# Nanobody design against LivG

The target was LivG, the ATP-binding protein of a bacterial ABC transporter for branched-chain amino acids.

Target sequence: MTHLFSAKDVSVKFGGLQALDSLSLDINEGTITGLIGPNGSGKTTFFNAVTGLCNLSGGQVSIDGKEIGGLPARQIYQFGVTRTFQRSRLCLSLSVFDNIVIGRQNSLDLGIFSNLIRRRQFNQSVRENYERVHGLLRAFSEPLAQRIFDPLHRLNMIDRRRIEVCRALIAEPRLLLLDEPSAGMTPDETREFMGDILNVRKHNPRMSIIIIEHEMDIMQRVAEHCVVLNYGRKVAEGTFEAVVADPWVQEAYLGTS

Starting nanobody, numbered sequentially along the chain: QVQLQESGGGSVQAGGSLTLSCAASGYTSGIKDMGWFRQAPGKENEGVAAISRFGLFTTYADSVKGRFTISRDNAKDTVYLRMNSLKPEDTAIYYCASSAINIDTGEDEIYWGQGTQVTVSS

Computed backbone of the complex, before any changes:
């Protein structure tokens, strides 16, 4: 059994605050894992620790058995880890195309082969980028692909979230981290958006996703494995069915609403 | 380390078709781009086609656009080059290539197959 990603006894402290406390979890290639818990439970801190945006106080984080905890964020990105940016800094006056292509601009995933094969002027490079971005949008959302040159301010919230995900996907990551991607959506928009995530997974069967959400019913639609955090600790883990059967989860999420 | 094995080469008449396959083995989880290069007798090595990790990006040399199609099957760690409307100018040794991360250094490296001969007769 080979885990793509492994966290073992990961701890993170900010001054006297223990934001993560001996958190362990494993991610297999090609799986969607839900990370669930109340605000302040450590979910975003975990994403920050994994991507090198904060330091571990203890434990280990690894990809393919290689310890990556303590590496610069740039090197962790080179191992194929991307995330959506919280309140992503999308440029509302720029087009869909422009906002997505930015996710590709630093070199590692541009492909050495593009430079070896391409022998054409600047204009052909623009056409190739159009086809790539259009193909990504079409595989993710066909209606959005038709609006590839629209400025973002003309788009609704769900389409802006789709563009955030596309920006992260254009790097073709091995591990994609989605931080509350459905926040602020209606129930119908959430259902539609989670369907888009599943469709992306179909086209990228080896890509793994960790998705943070608040609500268990969202996770039922997309997660093959669930991890429940509380106060920086894992309190439940398993299939969706096993997690909803957990007494703590029932009391905290299902019995107290 | 990644090992690449080409297959599917051979001889064909002009206008015919061939499909090349390249199977990867070893540390295939680190594979990113895959592609095909060729070297005709007395000529420099040239890139033919490349495909990104999930197939979102493909690139073709101008000389083969519209005639060749690159695809990959990540479940089998295999890249394909379907060659249609073959011309005598397509005669070459075709090499599979892959970029992959070196897990020890965190840097990309290029791996090459041994090549397979394609011959197109008039």
């Amino acid at each position: 059994m080979t885990h793509l990603f492994s966290a073992k006894d990961v701890s993170v402290k900010f001054g006297g605050l223990q934001a993560l406390d001996s958190l362990s979890l494993d991610i297999n290639e090609g799986t969607i894992t839900g990370l669930i818990g109340p605000n302040g439970s450590g979910k975003t801190t975990f994403f920050n620790a994994v991507t090198g945006l904060c330091n571990l106080s203890g434990g280990q984080v690894s990809i393919d058995g290689k310890e990556i905890g303590g590496l610069p964020a740039r090197q962790i990105y080179q191992f194929g880890v991307t995330r959506t940016f919280q309140r992503s800094r999308l440029c509302l006056s720029l087009s869909v195309f422009d906002n997505i292509v930015i996710g590709r601009q630093n070199s590692l995933d541009l492909g050495i082969f593009s430079n070896l094969i391409r022998r054409r002027q600047f204009n052909q490079s623009v056409r190739e980028n159009y086809e790539r971005v259009h193909g990504l949008l079409r595989a993710f959302s066909e209606p959005l692909a038709q609006r590839i040159f629209d400025p973002l301010h003309r788009l609704n919230m769900i389409d802006r979230r789709r563009i955030e995900v596309c920006r992260a996907l254009i790097a073709e990551p091995r591990l994609l981290l989605l931080d509350e991607p459905s926040a602020g959506m209606t129930p119908d928009e959430t259902r539609e958006f989670m369907g888009d995530i599943l469709n992306v997974r179909k086209h990228n069967p080896r890509m793994s996703i960790i998705i943070i959400e608040h609500e268990m019913d969202i996770m039922q639609r997309v997660a093959e494995h669930c991890v429940v955090l509380n106060y920086g600790r894992k309190v439940a883990e398993g299939t969706f069915e096993a997690v909803v059967a957990d007494p703590w989860v029932q009391e905290a999420y299902l019995g107290t609403s | 380390q990644v090992q690449l094995q080409e297959s599917g080469g051979g001889s064909v008449q002009a206008g015919g078709s061939l499909t090349l396959s390249c199977a990867a083995s070893g540390y295939t989880s680190g594979i990113k781009d895959m592609g095909w290069f060729r070297q005709a007798p007395g000529k420099e090595n040239e890139g033919v086609a490349a495909i990104s990790r999930f197939g979102l990006f493909t690139t073709y040399a101008d000389s083969v656009k519209g005639r060749f199609t690159i695809s990959r099957d990540n479940a089998k760690d295999t890249v394909y080059l379907r060659m249609n409307s073959l011309k005598p100018e397509d005669t070459a040794i075709y090499y599979c290539a892959s970029s992959a991360i070196n897990i020890d250094t965190g840097e990309d490296e290029i791996y090459w197959g041994q090549g397979t001969q394609v011959t197109v007769s008039s």

All structures and binding changes here were computed from modelled complexes, not measured.

## Round 1: Ser29→Gly, Asp33→Lys, Ile103→Tyr

With Ser29→Gly and Asp33→Lys in CDR1 and Ile103→Tyr in CDR3, the target was predicted to be engaged about as well as by the parent sequence. Gly29 kept the backbone hydrogen bond to target Arg174, and Lys33 added hydrogen bonds to the backbone of target Leu108 and Asp109. Tyr103 extended isoleucine's packing on target Asp64 and Lys66 to Ile63 and Phe79, and hydrogen-bonded to Asp64 and Arg174. The added contacts brought no net benefit, and the starting design stayed.

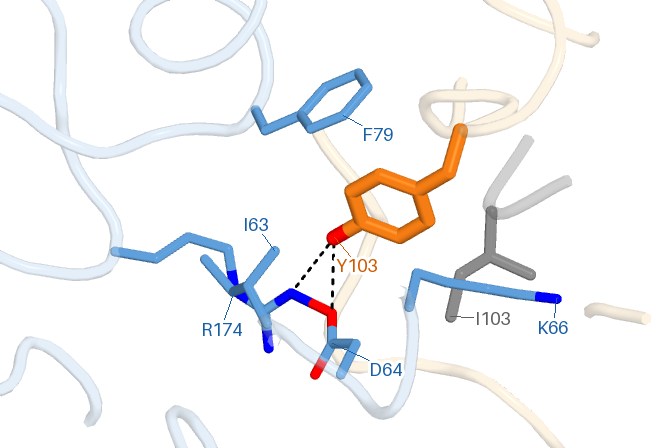
Ile103→Tyr near target Asp64, Lys66, Phe79 and Arg174, with the old side chain gray, the new one orange and target residues blue. The close-ups each come from a single predicted structure, whose polar contacts are dashed; only those that persist from model to model count as bonds in the text.

## Round 2: Ser52→Tyr, Thr59→Val

Ser52→Tyr and Thr59→Val, both in CDR2, left the nanobody a far weaker predicted binder and were dropped. Ser52 had hydrogen-bonded to target Glu172, and Thr59 had rested against target Ile117. The variant could not be docked reliably, so its contacts were unknown. A bulky ring may not have fitted the serine's space.

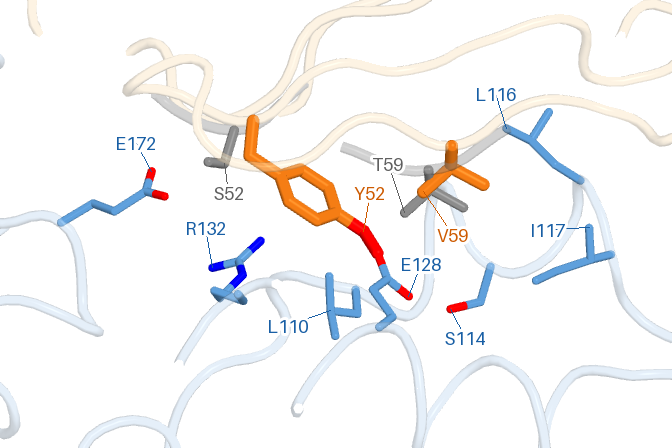
Ser52→Tyr and Thr59→Val near target Ile117, Arg132 and Glu172.

## Round 3: Arg53→Lys, Thr59→Ile, Ser99→Ala

Binding was modelled for Arg53→Lys and Thr59→Ile in CDR2 with Ser99→Ala in CDR3, and the result was a large loss relative to the parent sequence, which was retained. Arg53 had lain against target Glu172 and Arg174, Thr59 against Ile117, while Ser99 only grazed Phe113. No dependable complex emerged to show why these fairly conservative changes cost so much.

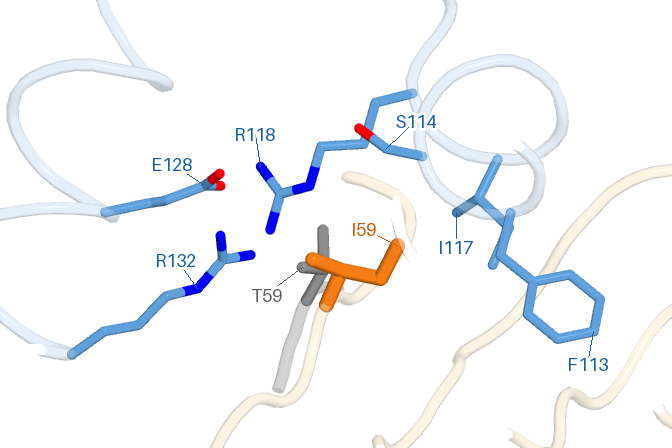
Thr59→Ile near target Phe113, Ile117 and Arg118.

## Round 4: Arg53→Glu, Gly55→Leu

As a result of Arg53→Glu and Gly55→Leu in CDR2, much predicted affinity was lost, and neither was kept. Arg53 had sat close to the like charge of target Arg174, but reversing its charge risked repelling target Glu172. Leucine could also have strained the loop where glycine had brushed Glu172. With no trustworthy placement for the variant, both explanations remained conjecture.

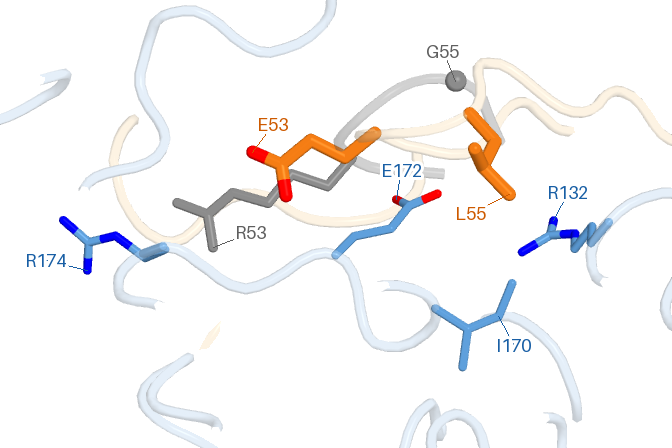
Arg53→Glu and Gly55→Leu near target Glu172 and Arg174.

## Round 5: Thr59→Val

Set against the parent sequence, Thr59→Val alone was roughly a tie in predicted binding and was not adopted. Replacing the hydroxyl with a methyl preserved this CDR2 residue's packing on target Ile117 and added Leu110 and Arg118. That tolerance pointed to Ser52→Tyr as the likely cause of the loss in round 2.

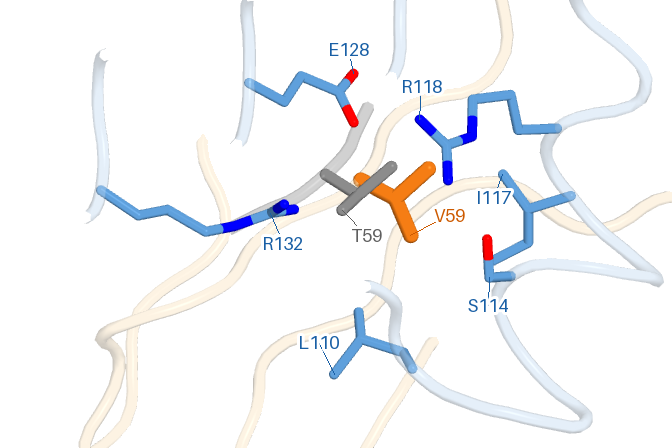
Thr59→Val near target Leu110, Ile117 and Arg118.

## Round 6: Phe54→Trp

With Phe54→Trp in CDR2, the target was predicted to be engaged better than by the parent sequence. Phenylalanine had packed against target Glu172, Pro173, Asn204 and Met207, with a backbone hydrogen bond to Glu172. Tryptophan kept all of this and also reached Leu169, suggesting that the larger ring filled a partly hydrophobic recess more completely. This variant became the parent sequence.

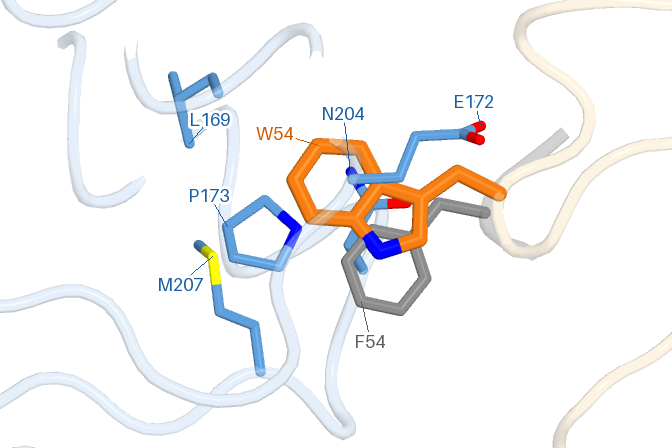
Phe54→Trp among target Leu169, Glu172, Pro173, Asn204 and Met207.

## Round 7: Ala50→Leu, Arg53→Lys, Gly106→Glu

Ala50→Leu and Arg53→Lys in CDR2, with Gly106→Glu in CDR3, made a much weaker binder in the prediction and were discarded. Leu50 pressed on target Phe113, which alanine had only skimmed, and Lys53 still lay against target Glu172 and Arg174. Glu106 gained packing and a salt bridge to target Lys66. However, the hydrogen bonds from binder Tyr27 to Asp64 and from Leu56's backbone to Glu172 disappeared. These losses may have outweighed the additions, though no single mutation could be blamed.

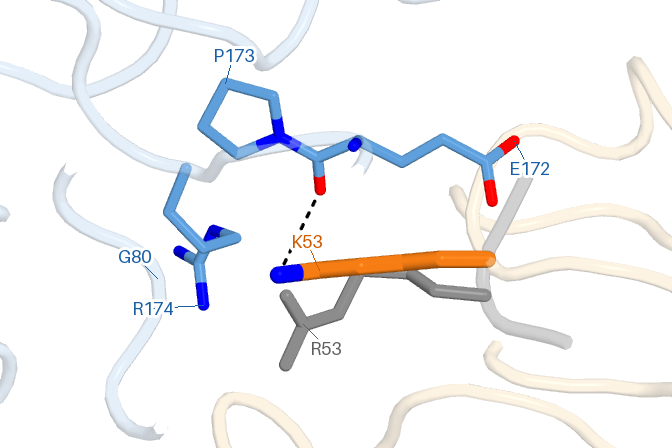
Arg53→Lys near target Glu172, Pro173 and Arg174.

## Round 8: Lys32→Tyr, Leu56→Trp, Ile101→Glu

Modelling Lys32→Tyr, Leu56→Trp and Ile101→Glu, one in each CDR, gave a steep drop in binding, so the parent sequence stood. Lys32 had hydrogen-bonded to the backbone of target Gln78, Leu56 had fitted against Ile170 and Glu172, and Ile101 against Phe79. The variant's placement was too uncertain to read. Losing the lysine's bond, crowding CDR2 or putting a charge against an aromatic ring could each have contributed.

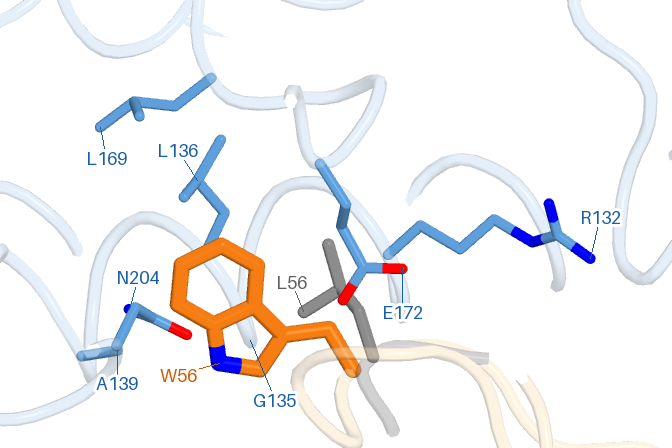
Leu56→Trp near target Arg132, Leu136 and Glu172.

## Round 9: Ser29→Pro, Ile101→Val

Through Ser29→Pro in CDR1 and Ile101→Val in CDR3, predicted affinity was gained, and both were carried forward. Pro29 kept the backbone hydrogen bond to target Arg174, while Val101 packed on target Gln78 as well as Phe79. The nanobody shifted, and its Ile110 left target Ile112. Proline may have stiffened the loop and valine allowed a closer fit, but their effects were not separated.

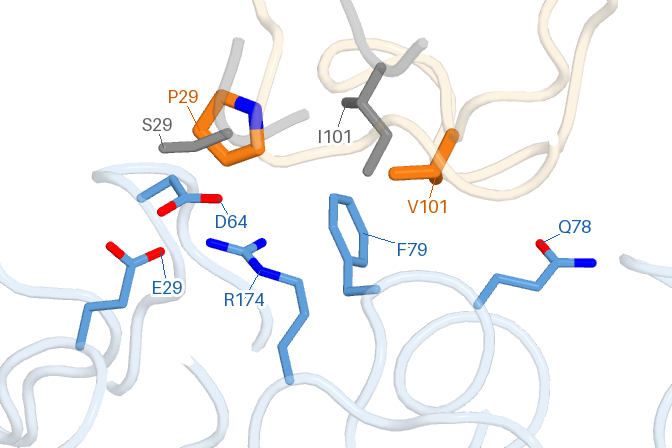
Ile101→Val and Ser29→Pro near target Gln78, Phe79 and Arg174.

## Round 10: Trp54→Leu

Between Trp54→Leu and the parent sequence, the predicted advantage went to the parent, and tryptophan stayed. Leucine held on to target Glu172 and Asn204 but no longer reached Leu169, Pro173 or Met207. Despite a new hydrogen bond from binder Arg53 to the Pro173 backbone, hydrophobicity without a broad ring appeared insufficient here.

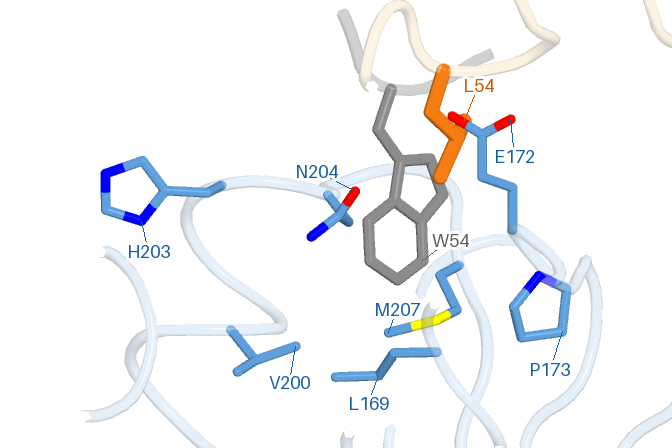
Trp54→Leu among target Leu169, Glu172, Pro173, Asn204 and Met207.

## Round 11: Tyr27→Arg, Ile110→Val

With Tyr27→Arg in CDR1 and Ile110→Val in CDR3, modelled engagement was worse than with the parent sequence, which was kept. Tyrosine had both packed against and hydrogen-bonded to target Asp64. Arginine bonded only to its backbone, forming no salt bridge despite the opposite charge. Val110 picked up target Ile112, but binder Lys32 lost its bond to Gln78 and Glu107 lost its links to Arg74 and Gln75, suggesting a wider loosening.

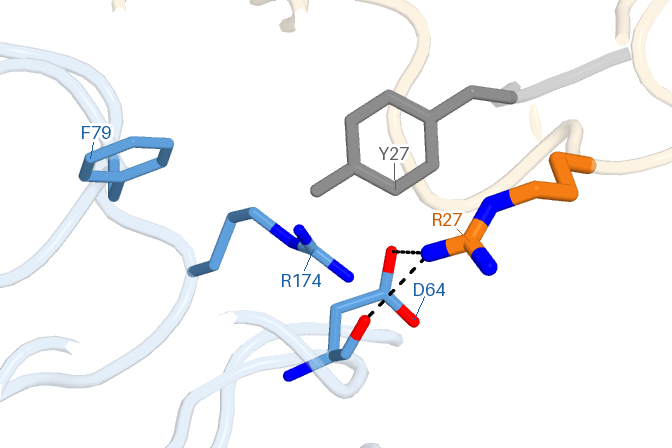
Tyr27→Arg near target Asp64, Phe79 and Arg174.

## Round 12: Ile103→Asp

Ile103→Asp in CDR3 left a weaker predicted binder and was set aside. Aspartate kept isoleucine's packing on target Lys66 and added a salt bridge to it, so the contacts alone did not explain the loss. The bridge may not have repaid the cost of stripping water from a charge near target Asp64 and Phe79.

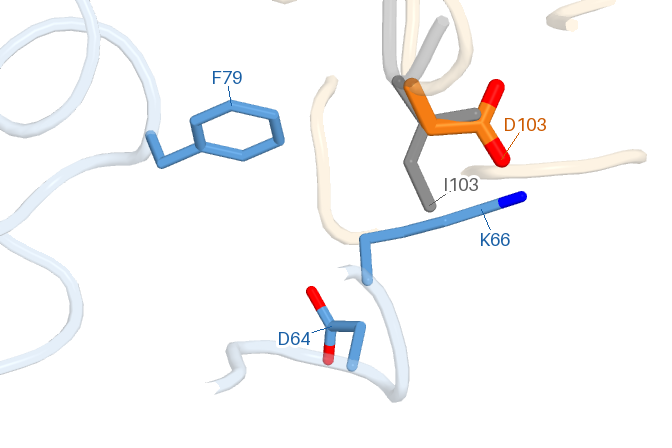
Ile103→Asp near target Asp64, Lys66 and Phe79.

## Round 13: Gly35→Ser, Ser99→Val, Gly106→Ala

For Gly35→Ser in CDR1 with Ser99→Val and Gly106→Ala in CDR3, computed binding showed a gain, giving a new parent sequence. The old residues had made little or no contact. Val99 now packed on target Leu108 and Leu110, and Ala106 on Gln75 and Phe79, while Ser35 lightly touched Leu110 and Ile112. Small nonpolar additions plausibly filled gaps, but the whole nanobody also moved. Its Asp33 traded target Phe113 for a salt bridge to Arg132, Leu56 reached His203, and Pro29 released Arg174. Credit belonged to the set.

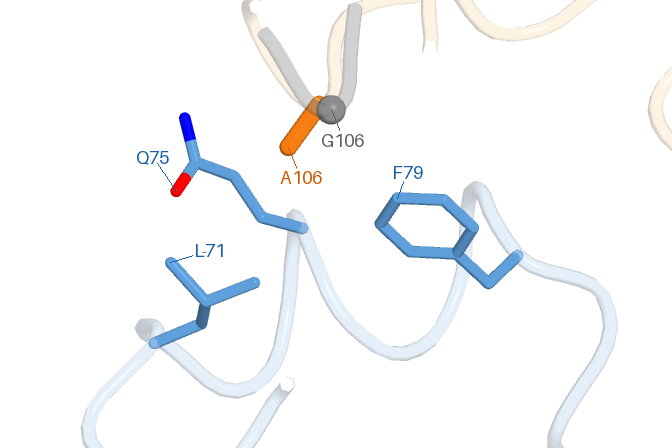
Gly106→Ala near target Leu71, Gln75 and Phe79.

## Round 14: Trp54→Tyr

As a result of Trp54→Tyr, predicted affinity fell sharply, and the mutation was rejected. Tyrosine gained a hydrogen bond to the backbone of target Pro173 but gave up Leu169 and Met207. The nanobody shifted, its Ala50 and Thr59 losing target Ile112 and its Leu56 losing His203. As with leucine, incomplete filling of the recess was a likely cause, perhaps worsened by the polar hydroxyl.

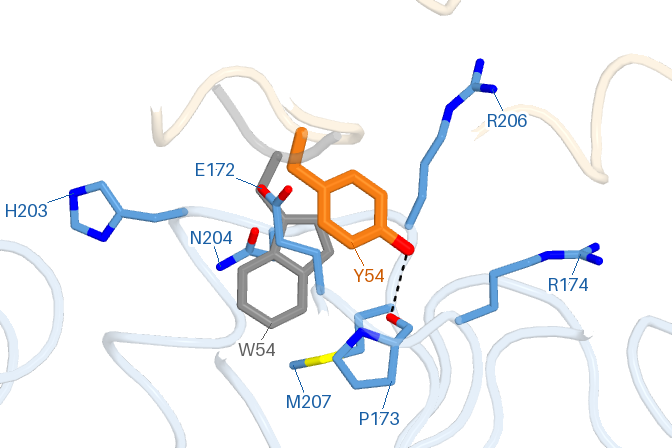
Trp54→Tyr near target Glu172, Pro173, Asn204 and Met207.

## Round 15: Tyr27→Phe, Glu109→Asp

Comparing Tyr27→Phe in CDR1 and Glu109→Asp in CDR3 with the parent sequence, predicted binding strongly favored the parent, which remained. Without the hydroxyl, Phe27 lost hold of target Asp64, while Asp109 lost only a faint touch on target Leu108. The complex rearranged, breaking binder Lys32's bonds to Gln78 and Asp33's bridge to Arg132. Together with round 11, this suggested that tyrosine anchored CDR1, although neither round changed it alone.

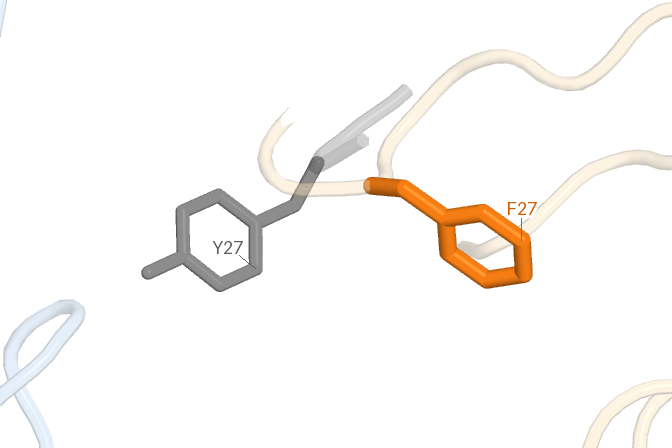
Tyr27→Phe, with the old binder laid onto the new pose and no target residue close enough to draw.

## What the predictions favor against LivG

The best design came from round 13 and carried Ser29→Pro, Gly35→Ser, Phe54→Trp, Ser99→Val, Ile101→Val and Gly106→Ala. It had a confidently modelled interface and was predicted to bind far better than the start.

Final sequence: QVQLQESGGGSVQAGGSLTLSCAASGYTPGIKDMSWFRQAPGKENEGVAAISRWGLFTTYADSVKGRFTISRDNAKDTVYLRMNSLKPEDTAIYYCASVAVNIDTAEDEIYWGQGTQVTVSS

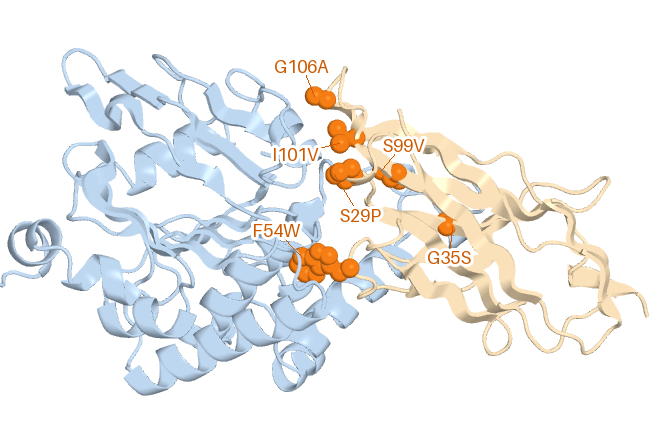
The whole final complex, with the target pale blue, the binder pale orange and side chains that differ from the start as orange spheres.

The clearest preference was for tryptophan at binder position 54, reaching target Leu169 and Met207, where phenylalanine, leucine and tyrosine all did less well. Beside it, the predictions favored retaining the small Ser52 and Arg53 against target Glu172, along with Gly55 and Leu56, although these were only changed in combinations. Position 59 accepted threonine or valine.

In CDR3, the favored side chains were compact and nonpolar: Val99 on target Leu108 and Leu110, Val101 and Ala106 around target Phe79, and Ile103 against target Lys66. The favored polar links ran from binder Tyr27 to target Asp64, Lys32 to Gln78, Asp33 to Arg132, and Glu107 to Arg74 and Gln75.

The predictions argued against extra bulk at binder positions 52, 55 and 56, replacing Tyr27, and introducing acids at 101, 103 or 106, though of these only Ile103→Asp was tested alone. A new salt bridge or hydrogen bond was a poor guide by itself, and the favored designs improved nonpolar fit while keeping the polar anchors at target Asp64, Gln78 and Glu172.